# Design review: a nanobody against methylated-DNA--[protein]-cysteine S-methyltransferase

The target was methylated-DNA--[protein]-cysteine S-methyltransferase.

Target sequence: MNNLRNKVLKLTSGIPKGNITTYKILAEKLGTKAYRAVGTALKNNPTPIIIPCHRVVKSNGELGEFSSKVYKKEDLLREEGIEIKNNRIVDFKEKLYRF

Starting nanobody, numbered sequentially rather than by an antibody scheme: EVQLVESGGGVVQPGGSLRLSCAASGFTFSDSFMSWVRQAPGKGPEWVSSIMEDGEFKLYADSVKGRFTISRDNSKNTLYLQMNSLRPEDTALYYCARDFKQLLRLLKGYSSQGTLVTVSS

Computed backbone of the complex, before any changes:
Amino acid sequence: MNNLRNKVLKLTSGIPKGNITTYKILAEKLGTKAYRAVGTALKNNPTPIIIPCHRVVKSNGELGEFSSKVYKKEDLLREEGIEIKNNRIVDFKEKLYRF
Amino acid sequence: EVQLVESGGGVVQPGGSLRLSCAASGFTFSDSFMSWVRQAPGKGPEWVSSIMEDGEFKLYADSVKGRFTISRDNSKNTLYLQMNSLRPEDTALYYCARDFKQLLRLLKGYSSQGTLVTVSS
Repeated sequence: MNNLRNKVLKLTSGIPKGNITTYKILAEKLGTKAYRAVGTALKNNPTPIIIPCHRVVKSNGELGEFSSKVYKKEDLLREEGIEIKNNRIVDFKEKLYRF
Repeated sequence: EVQLVESGGGVVQPGGSLRLSCAASGFTFSDSFMSWVRQAPGKGPEWVSSIMEDGEFKLYADSVKGRFTISRDNSKNTLYLQMNSLRPEDTALYYCARDFKQLLRLLKGYSSQGTLVTVSS
């Protein structure tokens, strides 16, 4: 597994502050249709914040899950200037980052 | 008992090099994400670098990128930090951390012995 996890985390480390991407975009960039495996790789991120897995959300703009018990995903995103309403990214298309 | 022992610090002139070591015991080193944190005199702790368990994925703070190289030897349970082109602002106590919980403790100021690096003319 570690090969896929490290590839996912490496791409994730490149998502700029104030932007988000999606599980689907990550999978497509890696040339895989294993969307669930990409999500699992992000849940197994050993260093949240440093590798910003909180910046990865669902294609419909919903936040999705987050691996940390110390931090809340919405709080981290709000600190970066990303607004969230009803568990969805406000101005989702405007914040979207493609590799 | 989990133990991390930092060594290799010393006094060097600007532009010099040092190689720090972190000897690990009491856990499965090859399964652990590892990090370096430093704390300069009168300043808060600063994350420096991290390396994944297989040694392939490495991360660096902008302040050290291009000058420092993190590495590990899983057969020796040892983490390394090669520090080149040292500057006076690199003067600090340097600590290693075995996981995210320990990294957060160091970043909150819950430090251990560390190894002292002094860069001075």

Every structure and effect on binding described here came from computational prediction, not from laboratory measurement.

## Tyrosine at 33, tryptophan at 57, leucine at 100

With tyrosine in place of Phe33, tryptophan in place of Phe57 and leucine in place of Phe100, the binder's predicted affinity held about steady. In a shifted pose, Tyr33 hydrogen-bonded to target Thr47, Trp57 reached target Ser13, and Leu100 formed a backbone hydrogen bond with target Pro46. Losses, including packing against target Pro48, may have offset these gains. The starting design remained the baseline.

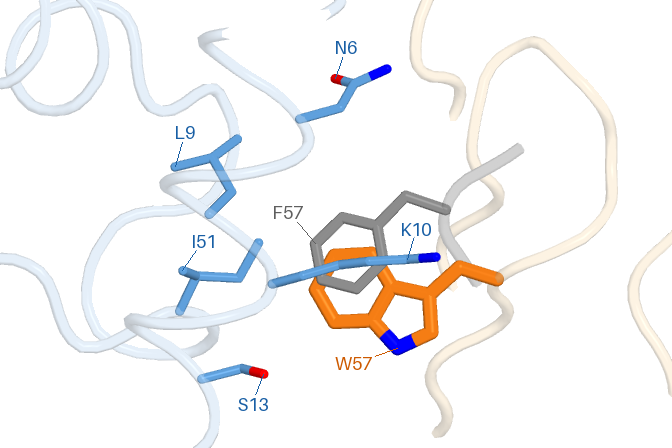
Tryptophan (orange) in place of Phe57 (gray), with target Leu9, Lys10, Ser13 and Ile51 (blue). Dashes in these pictures mark polar contacts in a single prediction; the description keeps to bonds found in a majority of the models.

## Phenylalanine at 52

Phenylalanine in place of Met52 worsened modelled binding and was dropped. The flexible methionine had rested against target Pro46. A rigid ring may have fitted these surroundings poorly, but the variant gave no reliable pose to check.

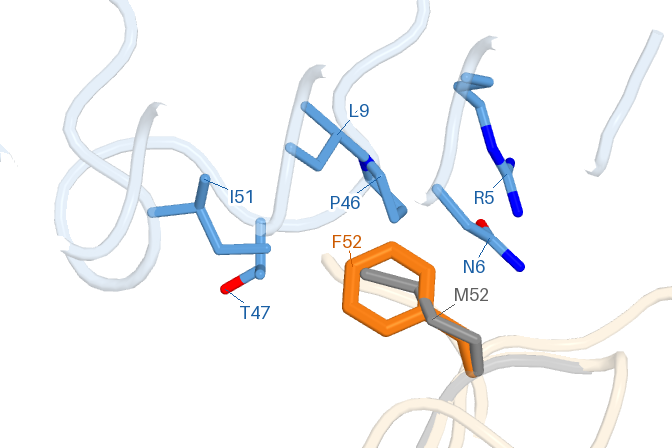
Phenylalanine in place of Met52, overlaid on the earlier pose near target Leu9, Pro46 and Ile51.

## Phenylalanine at 52, valine at 101

The binder with phenylalanine in place of Met52 and valine in place of Lys101 was expected to bind less avidly than the baseline, which stood. Lys101 had made no consistent target contact, and the variant's placement was too uncertain to explain the loss.

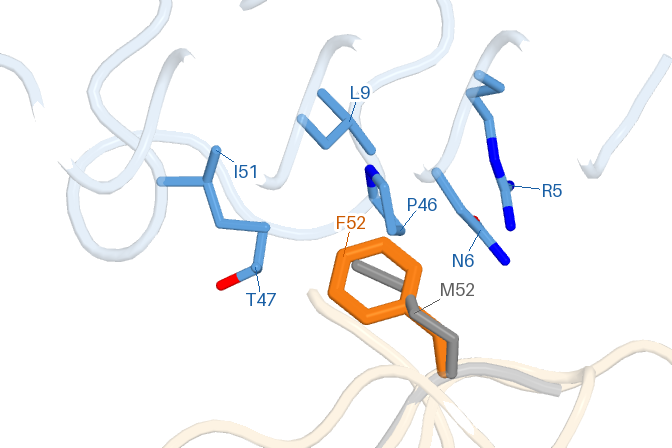
Phenylalanine in place of Met52, superimposed on the earlier pose beside target Asn6, Pro46 and Thr47.

## Leucine at 57

When the binder carried leucine in place of Phe57, its computed affinity rose. Leucine kept the contacts with target Leu9 and Lys10 but gave up target Ile51. The smaller side chain perhaps sat more easily against the helix in this design, though the contacts alone did not explain the gain. This variant became the baseline.

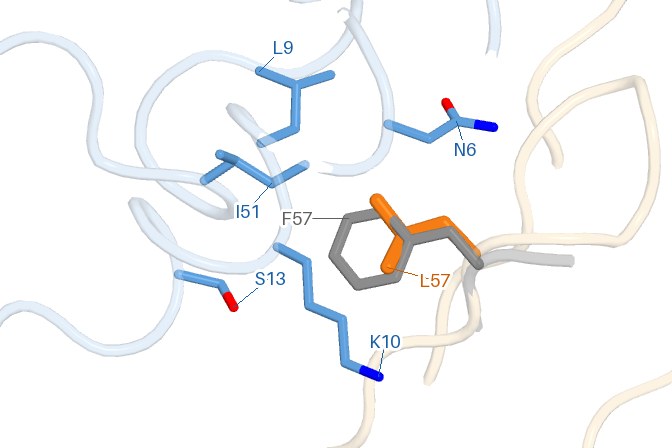
Leucine in place of Phe57, with target Leu9, Lys10 and Ile51.

## Phenylalanine at 52, aspartate at 53, glycine at 100

Combining phenylalanine in place of Met52, aspartate in place of Glu53 and glycine in place of Phe100 weakened predicted binding. Phe52 lay against target Leu9, Pro46 and Ile51, while position 53 traded a salt bridge with target Arg5 for a hydrogen bond to target Asn6. Glycine, lacking a side chain, surrendered the packing against target Thr47, Pro48 and Tyr71, a plausible but unisolated cost. None was kept.

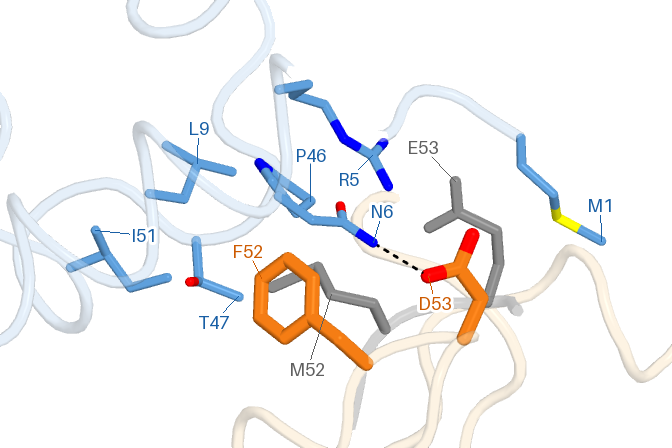
Phenylalanine in place of Met52 and aspartate in place of Glu53, with target Arg5, Asn6 and Pro46.

## Leucine at 50, aspartate at 53

The binder with leucine in place of Ser50 and aspartate in place of Glu53 was predicted to bind far more avidly than the baseline. Serine had made no lasting contact, whereas leucine met target Thr47 and Ile50. The shorter acid kept the salt bridge to target Arg5 and added a hydrogen bond to target Asn6.

Binder Phe33 also gained target Arg5, Leu9 and Ile51, although binder positions 52, 57 and 59 lost contacts. Added hydrophobic burial and better polar pairing may both have contributed. Both substitutions were carried forward.

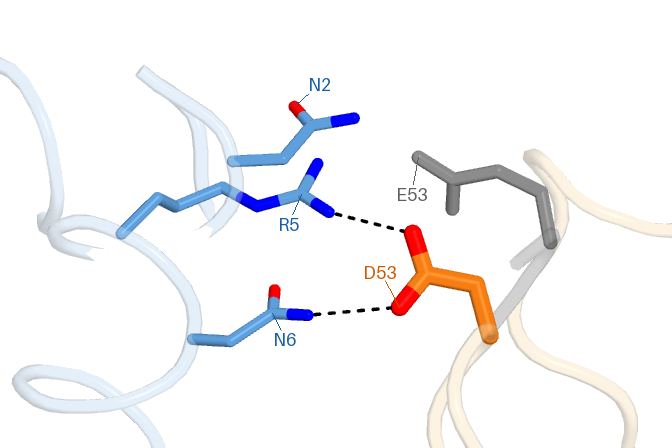
Aspartate in place of Glu53, with target Asn2, Arg5 and Asn6.

## Phenylalanine at 52 and 57

With phenylalanine in place of both Met52 and Leu57, modelled affinity rose, and the pair joined the baseline. Met52 had by now touched only target Asn6; the ring also covered target Leu9, Lys10 and Ile51. Position 57 kept target Lys10 but released Ser13 and Ile51. Since Phe52 had appeared in weaker variants earlier, its value probably depended on its neighbours, perhaps Leu50 and Asp53 together.

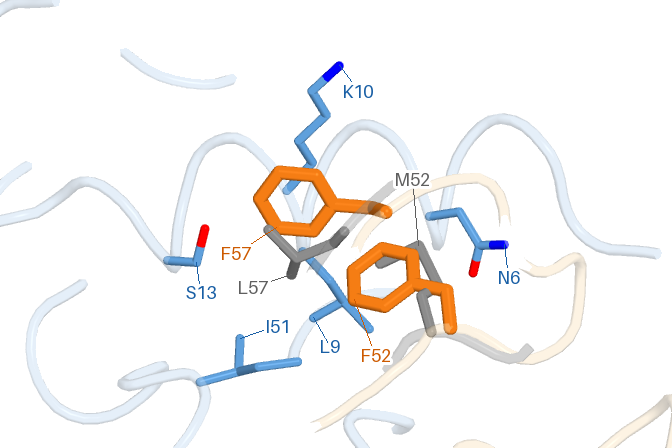
Phenylalanine in place of Met52 and Leu57, with target Asn6, Leu9, Lys10 and Ile51.

## Histidine at 33 and 52

Histidine in place of both Phe33 and Phe52 greatly worsened predicted binding and was not adopted. Both phenylalanines had spanned target Asn6, Leu9 and Ile51, but the histidines reached only target Pro46. The pose moved, and binder Asp53 lost its bonds to target Arg5 and Asn6. Smaller, more polar rings apparently suited this largely hydrophobic patch poorly.

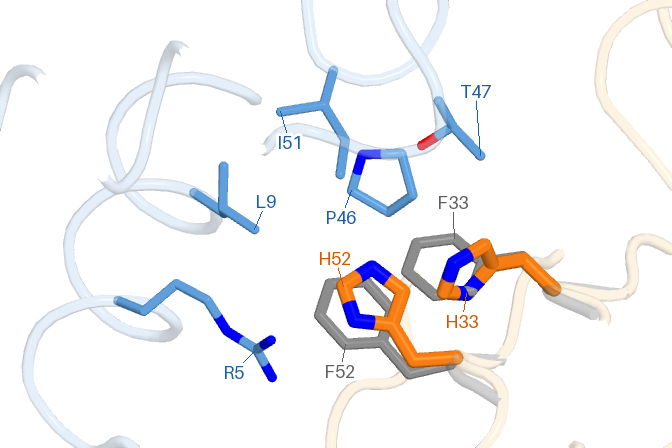
Histidine in place of Phe33 and Phe52 near target Leu9, Pro46 and Ile51, with the old binder overlaid on the new pose.

## Leucine at 53

The binder with leucine in place of Asp53 was expected to bind far less avidly than the baseline. Leucine, similar in size but nonpolar, only grazed target Arg5 and could supply neither the salt bridge nor the hydrogen bond to target Asn6. The pose shifted, and binder Phe33 left target Arg5, Asn6 and Leu9. This lone substitution suggested that aspartate anchored the binder's orientation, and Asp53 stayed.

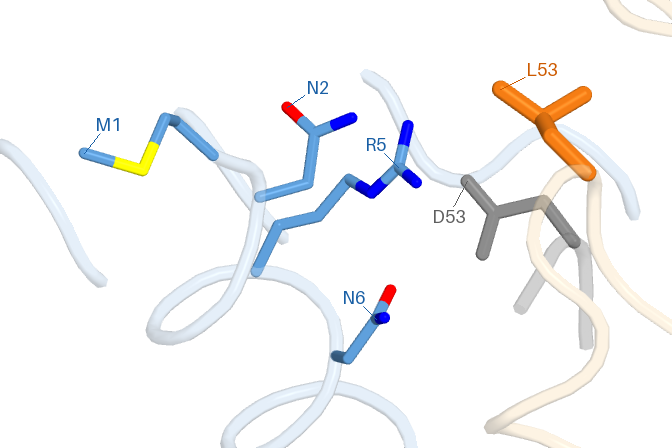
Leucine in place of Asp53, with target Arg5 and Asn6.

## Tryptophan at 50, tyrosine at 54

When the binder carried tryptophan in place of Leu50 and tyrosine in place of Asp54, its computed affinity fell sharply. Leu50 had contacted target Thr47, and Asp54 had hydrogen-bonded to target Asn6. The bulky rings may have crowded the interface, but no dependable pose emerged to show this. Both were discarded.

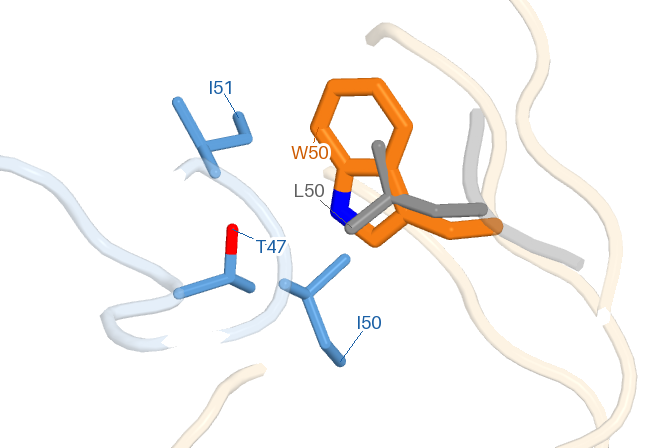
Tryptophan in place of Leu50, with target Thr47, Ile50 and Ile51.

## Asparagine at 109

Asparagine in place of Gly109 left predicted binding essentially alone. Neither residue engaged the target steadily, which probably explained the indifference, although binder Leu50 picked up target Ile51. The baseline kept glycine.

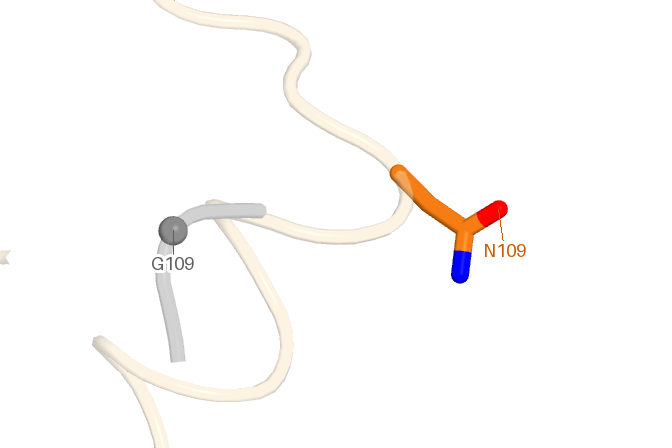
Asparagine in place of Gly109, with the old binder overlaid on the new pose and no target residue nearby.

## Isoleucine at 33, histidine at 52, methionine at 100

The binder with isoleucine in place of Phe33, histidine in place of Phe52 and methionine in place of Phe100 was modelled to bind far less avidly than the baseline. Packing from positions 33 and 52 shrank to target Pro46, and position 100 exchanged target Pro46, Pro48 and Tyr71 for Thr47. In the altered pose His52 hydrogen-bonded to target Arg5, but binder Asp53 lost its polar partners. The phenylalanines at 33 and 52 again seemed to support the pose, and the baseline stood.

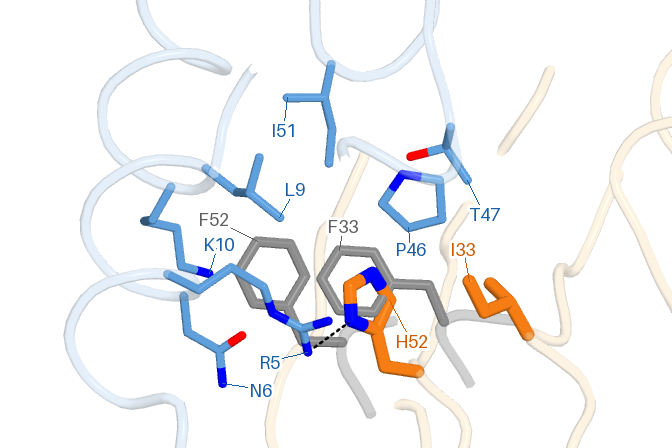
Isoleucine in place of Phe33 and histidine in place of Phe52, with target Arg5, Leu9 and Pro46.

## Valine at 101, proline at 102 and 105

With valine in place of Lys101 and proline in place of both Gln102 and Arg105, predicted affinity rose. None of the original polar residues had held a stable target contact. Val101 now lay against target Thr47 and Pro48, while Pro102 met target Ile49 and Ile50 and hydrogen-bonded through its backbone to target Tyr71.

Compact nonpolar residues seemed to suit these target loops, although binder Phe100 let go of target Pro46 and Pro48. Pro105 found no steady partner, leaving its role unclear. All three entered the baseline.

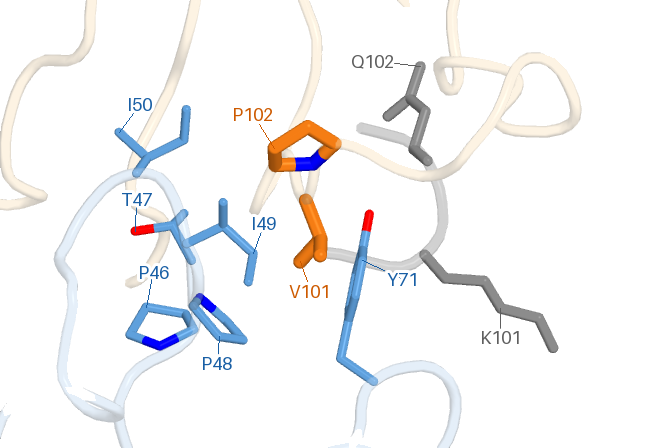
Valine in place of Lys101 and proline in place of Gln102 near target Pro48, Ile49 and Tyr71, with the old binder overlaid on the new pose.

## Serine at 54

Serine in place of Asp54 made little difference to computed binding and was not retained. The hydrogen bond to target Asn6 disappeared, but binder Glu56 formed one instead, possibly compensating.

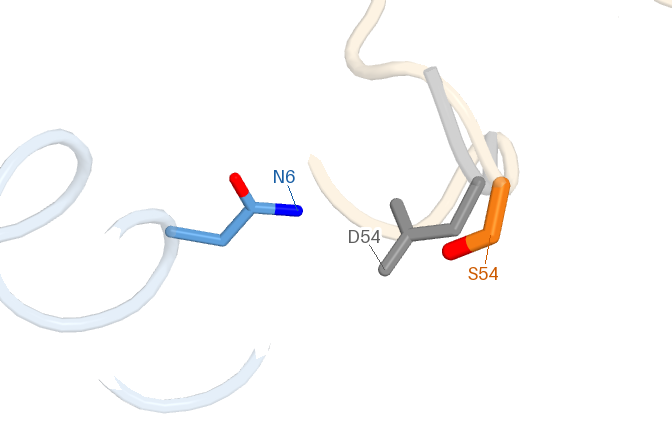
Serine in place of Asp54, with target Asn6.

## Methionine at 33 and 50

The binder with methionine in place of both Phe33 and Leu50 was predicted to bind far less avidly than the baseline. Phe33 had bridged the target's helix and loop, whereas Met33 reached only target Pro46. Position 50 moved from target Ile50 and Ile51 to Thr47. Hydrophobicity without the matching shape appeared insufficient, and neither substitution was kept.

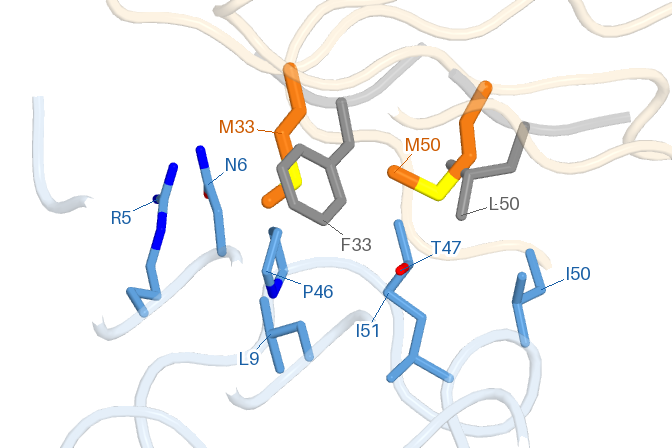
Methionine in place of Phe33 and Leu50, with target Leu9, Pro46, Thr47 and Ile50.

## Leucine at 101 and 102

When the binder carried leucine in place of both Val101 and Pro102, its modelled affinity fell. Neither leucine engaged the target consistently, so these positions lost target Thr47 through Ile50 and the backbone bond to target Tyr71. Longer side chains, or the loss of proline's rigidity, may have reshaped the binder loop. The baseline was unchanged.

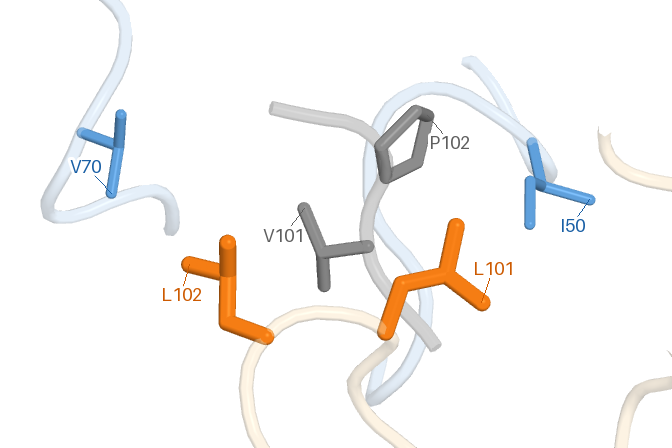
Leucine in place of Val101 and Pro102 near target Ile50 and Val70, with the old binder overlaid on the new pose.

## Alanine at 102, isoleucine at 103

Alanine in place of Pro102, together with isoleucine in place of Leu103, worsened predicted binding. Alanine merely brushed target Ile50 and lacked proline's other contacts, while isoleucine kept target Tyr71 but lost Val70. Either loss could have mattered, and neither substitution was adopted.

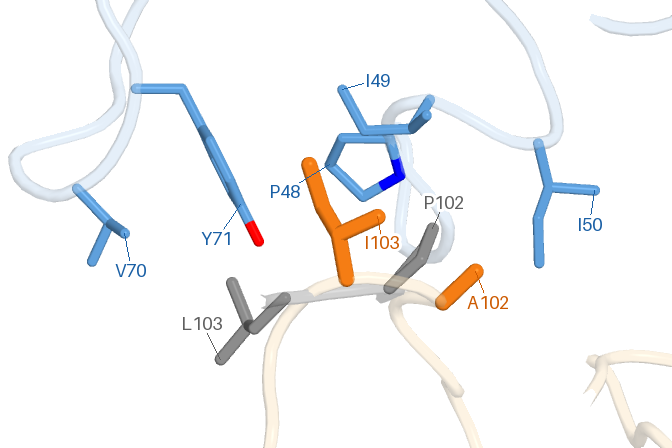
Alanine in place of Pro102 and isoleucine in place of Leu103, with target Ile49, Ile50, Val70 and Tyr71.

## The resulting design

The best design differed from the start by Leu50, Phe52, Asp53, Val101, Pro102 and Pro105, with position 57 back at phenylalanine. It was predicted to bind far better than the starting nanobody, through a confidently modelled interface.

Final sequence: EVQLVESGGGVVQPGGSLRLSCAASGFTFSDSFMSWVRQAPGKGPEWVSLIFDDGEFKLYADSVKGRFTISRDNSKNTLYLQMNSLRPEDTALYYCARDFVPLLPLLKGYSSQGTLVTVSS

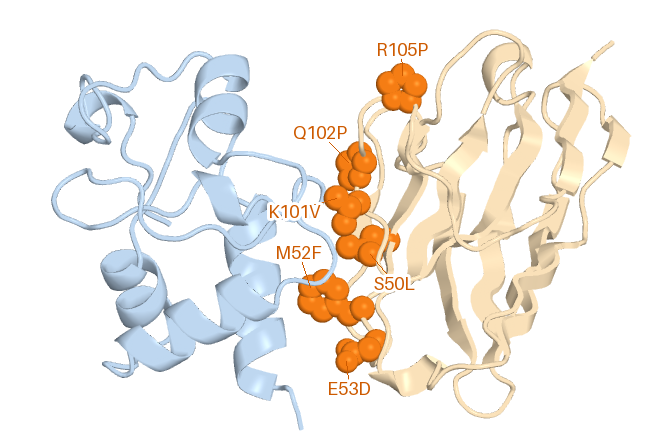
The final complex, with the target pale blue, the binder pale orange and the substituted side chains as orange spheres.

The predictions favored a hydrophobic centre, with binder Phe33 and Phe52 over target Leu9 and Ile51, and binder Trp47 and Leu50 against target Ile50. Phe52 featured in a gain only once Leu50 and Asp53 were present. Beside that centre, they favored a short acid at binder position 53, paired with target Arg5 and Asn6. Compact nonpolar residues, binder Val101, Pro102 and Leu103, covered target Thr47 through Ile50, Val70 and Tyr71. Binder positions 54 and 109 tolerated the small polar replacements tried, and both leucine and phenylalanine served at 57.

The clearest thing to avoid was a nonpolar residue in place of Asp53. On evidence from combined substitutions only, the predictions also disfavored histidine at 33 and 52, aliphatic residues at 33, methionine at 50, bulky aromatics at 50 and 54, glycine at 100, and replacing Pro102.